Client: The target is a RES domain-containing protein from Bacteroidota.

Target sequence: MKVYRISKTEYAKDLGGTGAKLYGGRWNHIDTPCIYTSESRALAVLEYSVNINIEYIPKDLSLCVFEIDDKYLHEITPNEIPTNWNATPSPYSTKTMGTELFKNNIGIIKAPSIVIPEEYNFILNPSLIEKAFQLIEIKNFNYDLRIKNF

Starting minibinder sequence: FSEELLAKAYYALKDIAQAFGVDLSDPVDEIKELAEEIIDALEEMMKALGMDPEEAIKELRQKAKDLLENPTDENADKFLHLGFKILERIYEKQ

The predicted pose of the binder on its target:
């Protein structure tokens, strides 16, 4: 199946998960590399939009398309998800859960989106590149400022 | 401490990260203001949780100084990495 990420063009080929490693994310502690993707192009744009200040929207963005293998997928179910999973800023509980999954060689985490809870993000483990997932396409992406000009 | 202070530190860190992501040509005054806001908020939250902020805040101030003197991506990454690490320790203690 295909999953999608909006990224600065200069970082579009970074398959080491360097940004998430440097800053952390909802499903990873700092120093744990991973790649955040979404189930659809529309969700990827929404996820990018809620995380970016309109003053800092880059000129050069890319839509990155990954092919993933469901065989390496771990779904975070309602029964195991921490109660505070959707807090902002991202809670320690979800960072710990995602980090432990990656340490146990889970290749792909399927997690609900805080933006659209009925839809999913797919967090990719760089240690399983070419095995669990592949970057198959990078396209120029023109951000429509009306999305963020709200 | 309040959730408002936590959010203030978090969003100020994100603003610096994003500012360097758009090829800043004149970052100095905005980044100085954001960096001071981050440092003050993290120190206040650490004190409120009974943590000893002295060593961590001293190191963060040094990285802020290095960034303001030489505003490179590398120096921004060093400041941001430490800032986010301190914020994660605050979350853990909370």
């Amino acid at each position: 199946m295909k999953v999608y990420r909006i990224s600065k063009t200069e970082y579009a080929k970074d398959l080491g998960g360097t940004g998430a490693k440097l800053y952390g994310g909802r499903w990873n502690h700092i120093d744990t590399p991973c790649i955040y993707t979404s189930e659809s192009r529309a969700l990827a744009v929404l996820e990018y939009s809620v995380n970016i200040n309109i003053e800092y929207i880059p000129k050069d963005l890319s839509l990155c398309v990954f092919e993933i293998d469901d065989k390496y997928l771990h779904e975070i179910t309602p029964n195991e998800i921490p109660t505070n999973w959707n807090a902002t800023p991202s809670p320690y509980s979800t960072k710990t859960m995602g980090t432990e999954l990656f340490k146990n060689n889970i290749g792909i985490i399927k997690a609900p989106s805080i933006v659209i809870p009925e839809e999913y993000n797919f967090i990719l483990n760089p240690s399983l590149i070419e095995k669990a997932f592949q970057l198959i396409e990078i396209k120029n992406f023109n951000y429509d400022l009306r999305i963020k000009n709200f | 401490f309040s959730e408002e202070l936590l959010a203030k530190a978090y969003y100020a860190l994100k603003d610096i990260a994003q500012a360097f992501g758009v090829d800043l040509s004149d970052p100095v005054d905005e980044i100085k203001e954001l960096a001071e806001e981050i440092i003050d908020a993290l120190e206040e939250m650490m004190k409120a949780l009974g943590m000893d902020p002295e060593e961590a805040i001293k190191e963060l101030r040094q990285k802020a100084k290095d960034l303001l003197e030489n505003p490179t991506d590398e120096n921004a990454d060093k400041f941001l990495h430490l800032g986010f690490k301190i914020l994660e320790r605050i979350y853990e203690k909370q």

Consultant: All the structures and binding effects we discuss are computed predictions, not experimental measurements.

Client: What does Y10R do in the binder's first helix?

Consultant: It is predicted to impair binding severely. Binder Y10 rests against target P89, and aromatic rings generally pair well with proline. The variant cannot be placed reliably on the target, so I can only infer that a flexible, charged arginine is a poor substitute.

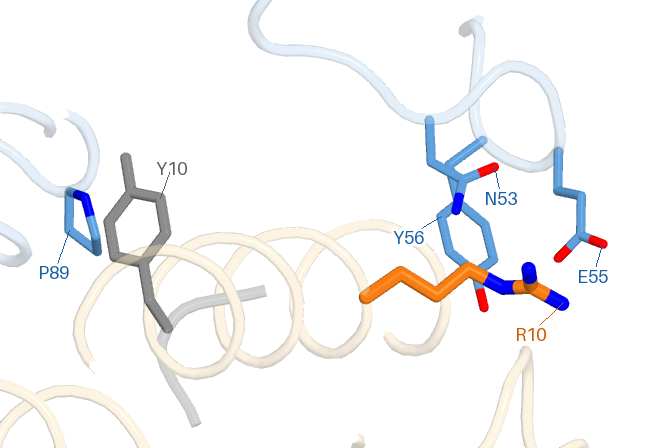
Y10R overlaid on the parent pose near target P89, with the old side chain gray, the new one orange and target residues blue. Throughout, dashed lines are the polar contacts of just the one model drawn; the description keeps to bonds found in a majority of the models.

Client: What about D77E with E88R, both in helix 4?

Consultant: The pair is predicted to impair binding. Binder D77 touches target L22 and hydrogen-bonds to Y23. Binder E88 hydrogen-bonds to target H29 and the I30 backbone, and forms a salt bridge with K95. The new contacts are uncertain. Arginine could repel that lysine, but the two mutations are not separated.

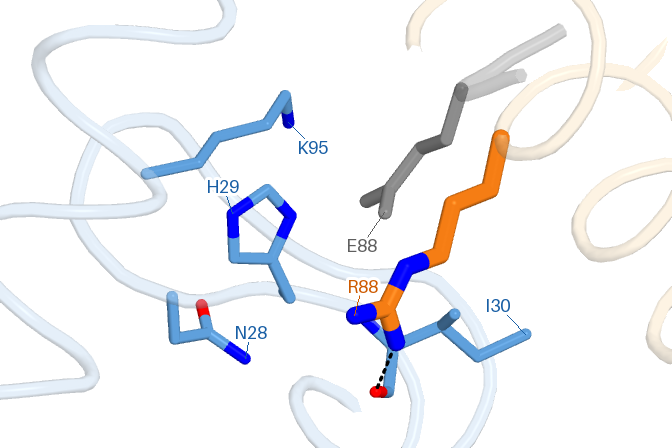
E88R beside target H29, I30 and K95.

Client: And Q18R in helix 1?

Consultant: This mutation is predicted to impair binding. Binder Q18 hydrogen-bonds to the target backbone at N51 and N53 while lying against I52 and Y56. No dependable pose emerges with arginine, which may be too long or too charged for that site.

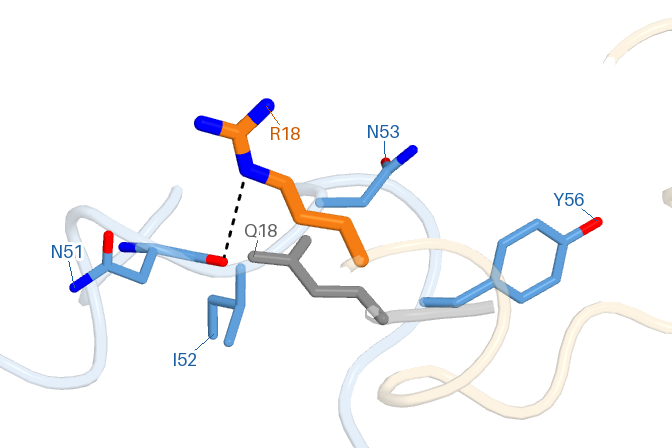
Q18R with target N51, I52, N53 and Y56.

Client: How does Q18H fare alongside F84L in helix 4?

Consultant: Together they are predicted to impair binding. They replace the binder amide that bonds to the target backbone and the ring that covers target Y23 and I30. Either loss could matter, and the variant's placement is too uncertain to say more.

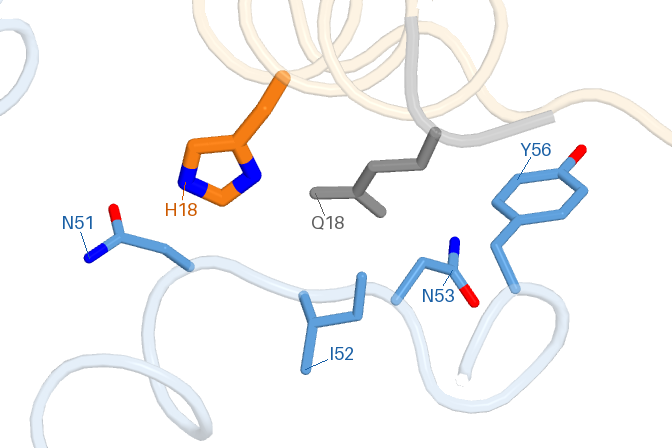
Q18H superimposed on the parent pose, near target N51, I52, N53 and Y56.

Client: Suppose we combine A19I in helix 1 with H81F in helix 4.

Consultant: That is predicted to impair binding. Binder A19 touches target Y56, while binder H81 lies against target L22 and I30 and hydrogen-bonds to D31 and the L22 backbone. A phenylalanine side chain cannot make those bonds. With the new arrangement unresolved, though, the branched isoleucine could also be responsible.

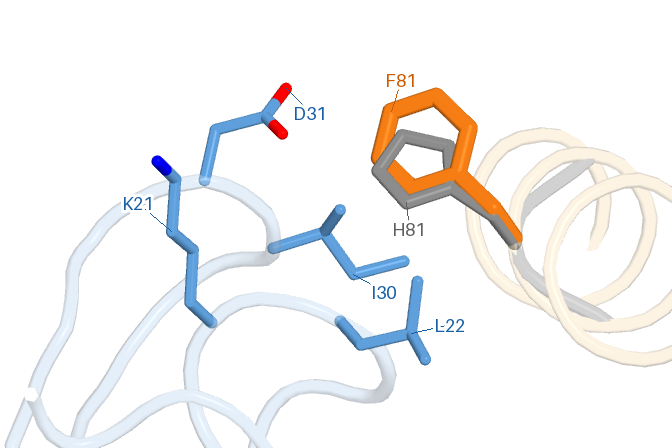
H81F laid onto the parent pose beside target L22, I30 and D31.

Client: What happens with K14H and Q18L in helix 1, plus F20R and G21W in the following loop?

Consultant: Predicted binding stays about the same. Binder H14 loses the lysine's hydrogen bonds to target N51, and binder L18 touches target N51, I52 and N53 without the glutamine's bonds. Where binder F20 only grazes target K8, arginine hydrogen-bonds to target Y11, as does binder D73. Binder W21 keeps a backbone bond to target K8 and adds packing against K8, Y11 and Y23. Gains may offset losses, and the parent sequence is kept.

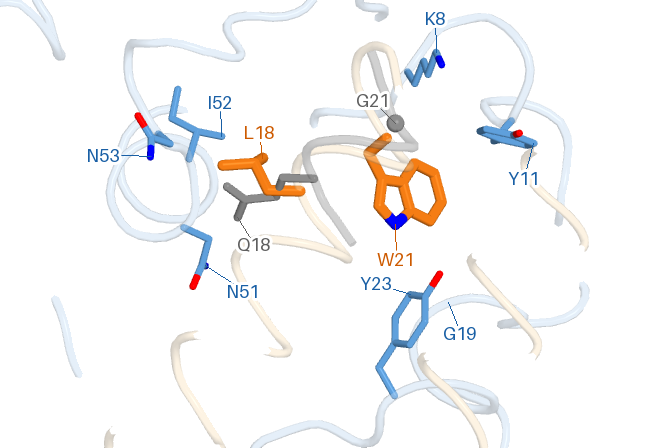
Q18L and G21W among target K8, Y11, Y23, N51, I52 and N53.

Client: What does Y10L do in helix 1?

Consultant: Leucine is predicted to impair binding, though less than arginine here. It yields no trustworthy pose, but both results suggest that target P89 prefers tyrosine's broad ring, with a hydrophobic side chain only a partial substitute.

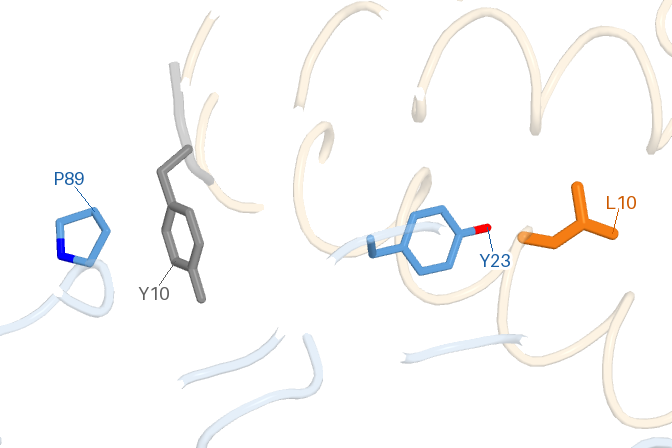
Y10L overlaid on the parent pose, with target Y23 and P89.

Client: And K14Y in helix 1 with H81N in helix 4?

Consultant: This variant is predicted to impair binding greatly. It replaces the binder lysine that bonds to target N51 and the histidine that spans target L22, I30 and D31. Asparagine may be too small for that role, or tyrosine may fit badly. Without a reliable structure, both remain guesses.

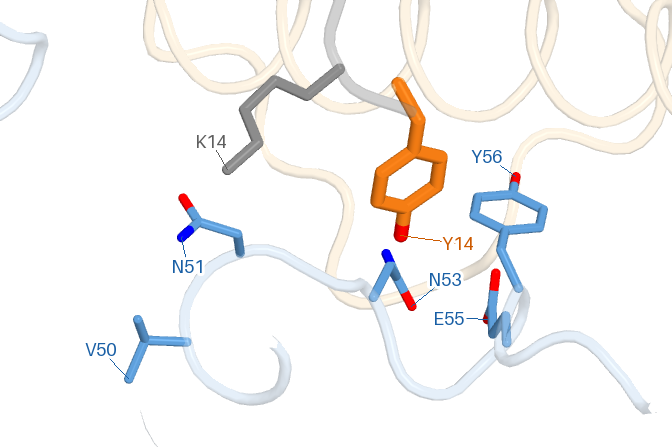
K14Y placed on the parent pose near target V50, N51 and N53.

Client: How about Y91Q, toward the end of helix 4?

Consultant: It is predicted to improve binding greatly. Binder Y91 leans on target Y92. Glutamine keeps that contact and adds a hydrogen bond to the target's S90 backbone, so its amide probably suits this loop better. This variant becomes the parent sequence.

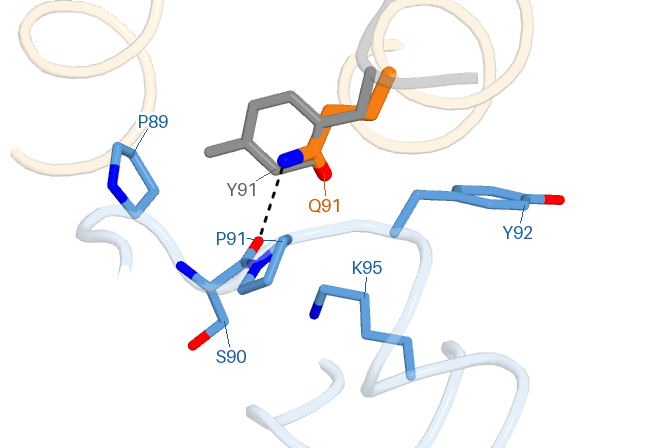
Y91Q beside target S90, P91 and Y92.

Client: From there, what do V22P in the loop after helix 1 and Q91R do?

Consultant: They are predicted to impair binding sharply. Binder V22 contacts target Y56 and P58, whereas proline meets target E10. Binder R91 bonds to the target's P89 backbone, giving up S90 and Y92, and binder A7 loses its contact with target P89. Two patches change together, so neither mutation takes sole blame.

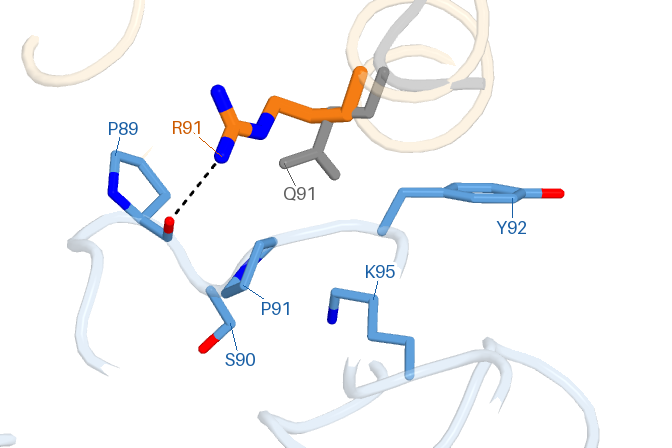
Q91R with target P89, S90 and Y92.

Client: What about A19M in helix 1 and D77H in helix 4?

Consultant: This pair is predicted to improve binding. Binder position 19 still touches target Y56, and position 77 still touches target L22, so the contacts alone do not explain it. The larger side chains may cover those hydrophobic residues better. Both mutations join the parent sequence.

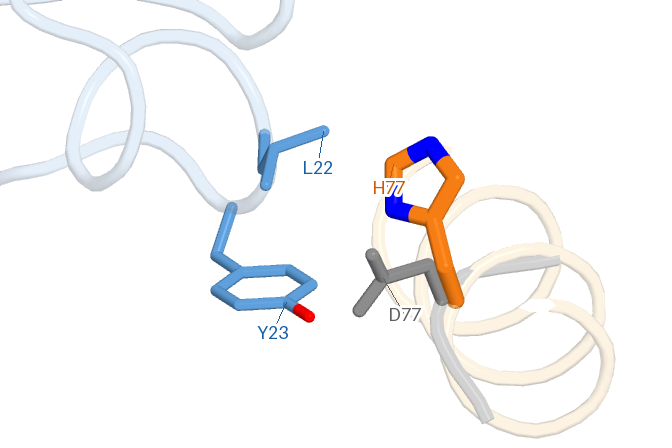
D77H next to target L22 and Y23.

Client: What if K14A, Q18Y, V22M and E88Q come together, across helix 1, its loop and helix 4?

Consultant: The combination is predicted to impair binding heavily. Binder A14 loses target N51, and binder Y18 trades backbone bonds at target N51 and N53 for one at Y56. Binder M22 reaches beyond target Y56 to I57 and P58. Binder Q88 merely touches target H29, without the glutamate's hydrogen bonds or its salt bridge to K95. The lost polar contacts plausibly outweigh the added packing.

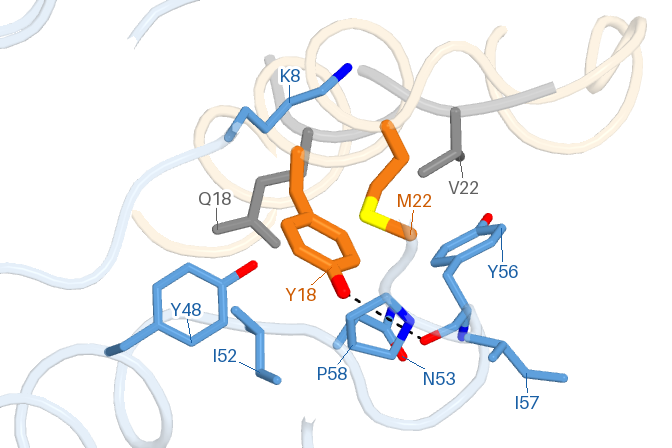
Q18Y and V22M near target I52, N53, Y56, I57 and P58.

Client: And the loop mutation V22F alone?

Consultant: It is predicted to impair binding. In the parent sequence, valine contacts only target Y56, while phenylalanine also reaches I57 and P58. Those contacts do not account for the decline, but they show that touching more residues need not help.

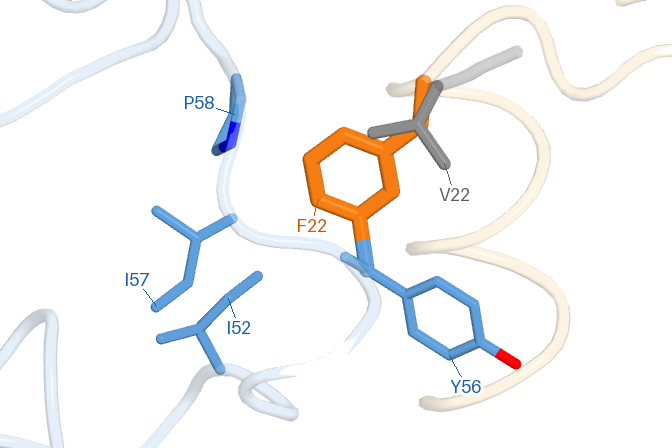
V22F beside target Y56, I57 and P58.

Client: How do F1Y at the N-terminus, A17P in helix 1, V22G in the loop and K32E in helix 2 fare?

Consultant: They are predicted to impair binding by a wide margin. Binder positions 1 and 32 make no lasting target contact before or after. Binder P17 still meets target Y23, but proline can distort a helix. Binder G22 and nearby L24 both lose hold of target Y56. Disturbance of the helix and loop is a plausible cause, though no mutation is isolated.

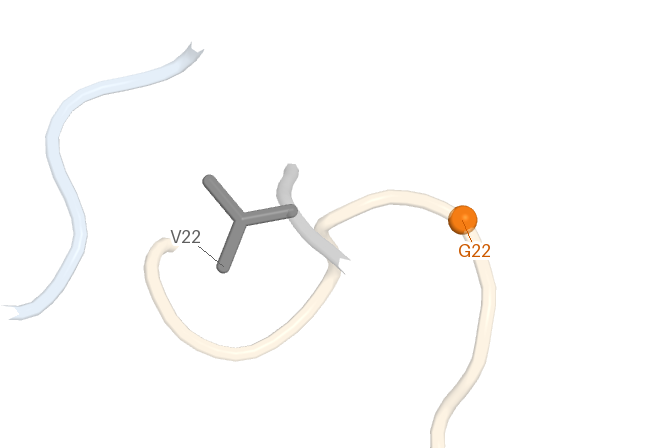
V22G with the parent binder laid onto the new pose, and no target residue near enough to draw.

Client: What does the charge reversal K85E do in helix 4?

Consultant: It leaves predicted binding essentially unchanged. Binder K85 lies against target I30 and forms a salt bridge with D31. Glutamate loses the bridge and only brushes target I30, which binder F84 also stops touching. The salt bridge therefore seems dispensable, though the parent sequence keeps K85.

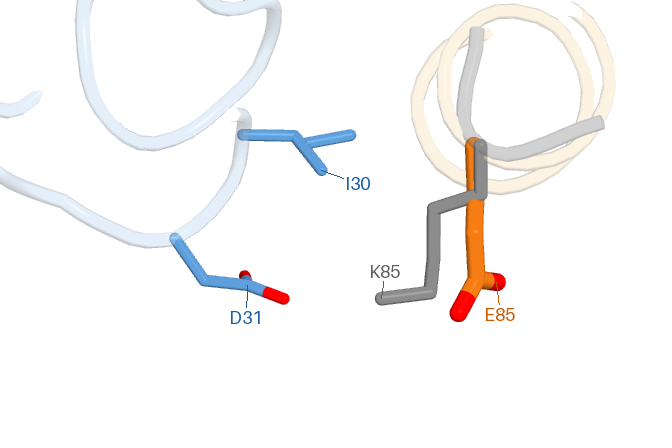
K85E with target I30 and D31.

Client: What about pairing F20I with V22F in the loop?

Consultant: Little change in binding is predicted. Binder I20 gains a backbone hydrogen bond to target K8, where F20 has no steady partner, and binder F22 touches target Y56 as valine does. Elsewhere, some contacts with target P89, N51 and Y56 drop away. Since V22F alone is unfavorable, F20I may compensate, but the pair is not carried forward.

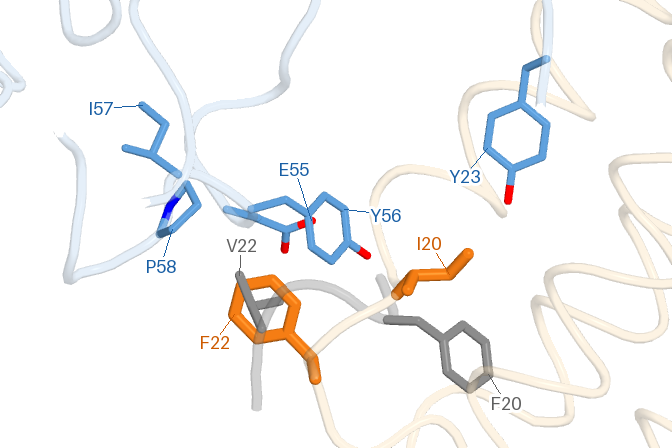
V22F and F20I near target Y23, Y56, I57 and P58.

Client: And A7Q in helix 1, F20I in the loop, P27K in helix 2 and F84Y in helix 4?

Consultant: This set is predicted to improve binding. Binder Q7 exchanges alanine's contact with target P89 for a hydrogen bond to the T88 backbone. From previously unengaged positions, binder K27 bonds to target Y56 and binder I20 grazes target Y23. Binder Y84 keeps target Y23 but loses I30, and binder K14 loses its bonds to target N51. The new hydrogen bonds may explain the gain, but the credit belongs to the group. All four enter the parent sequence.

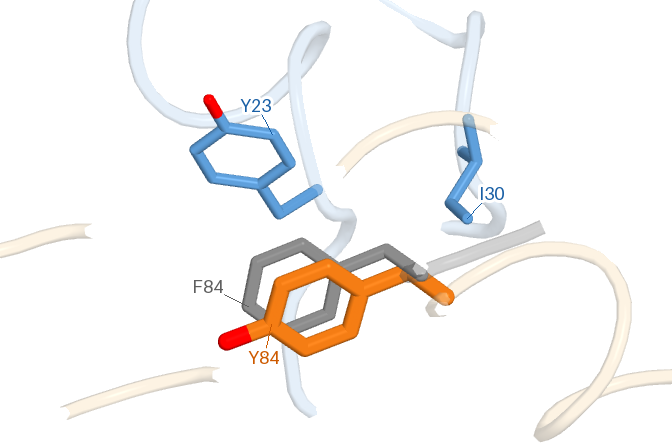
F84Y beside target Y23 and I30.

Client: What does L80V do in helix 4?

Consultant: It is predicted to impair binding. Both side chains touch target Y23, but valine is shorter and generally less suited to a helix, either of which might matter. Binder K27 also loses its bond to target Y56, although binder K14 and H81 regain contacts with target N51 and L22, respectively. L80 stays.

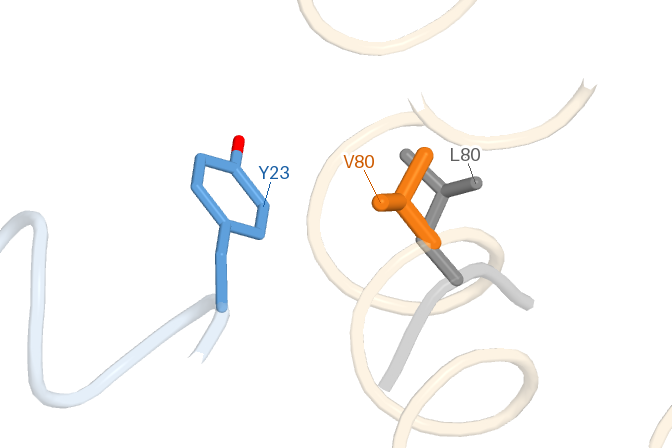
L80V against target Y23.

Client: Which design comes out best overall?

Consultant: The one carrying A7Q, A19M, F20I, P27K, D77H, F84Y and Y91Q. It is predicted to bind far better than the start, with a confidently modelled interface.

Its sequence is: FSEELLQKAYYALKDIAQMIGVDLSDKVDEIKELAEEIIDALEEMMKALGMDPEEAIKELRQKAKDLLENPTDENAHKFLHLGYKILERIQEKQ

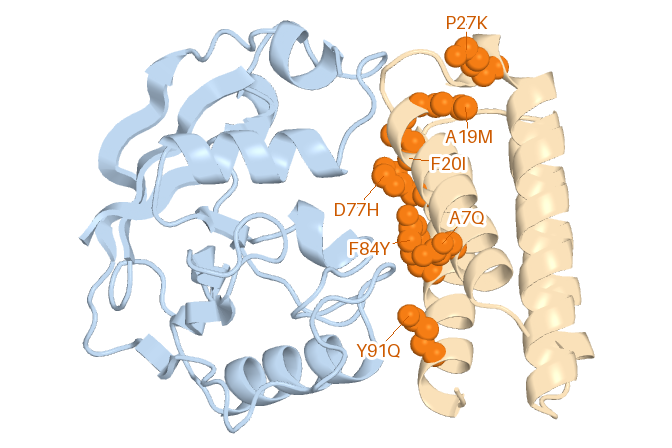
The whole final complex, with the target pale blue, the binder pale orange and side chains that differ from the start as orange spheres.

Client: So what does this target want from a binder?

Consultant: The predictions favor helices 1 and 4 covering its exposed hydrophobic side chains while polar groups reach its loop backbones. The clearest case is glutamine at binder position 91, which bonds to target S90 and still touches Y92.

On helix 1, they favor an aromatic Y10 against target P89 and the Q18 amide beside target I52, N53 and Y56. On helix 4, they favor L80 and an aromatic residue at 84 against target Y23, a hydrogen-bonding H81 by target I30 and D31, and an acidic E88 by target H29 and K95. Support for binder positions 81, 84 and 88 comes only from combined mutations, as it does for Q7, M19, I20, K27 and H77.

They argue against arginine at binder positions 10 and 18, leucine at 10 and valine at 80, and less directly against proline within helix 1. Binder position 22 is best left as valine, since no variant replacing it improves predicted binding, while the positive charge at 85 appears optional.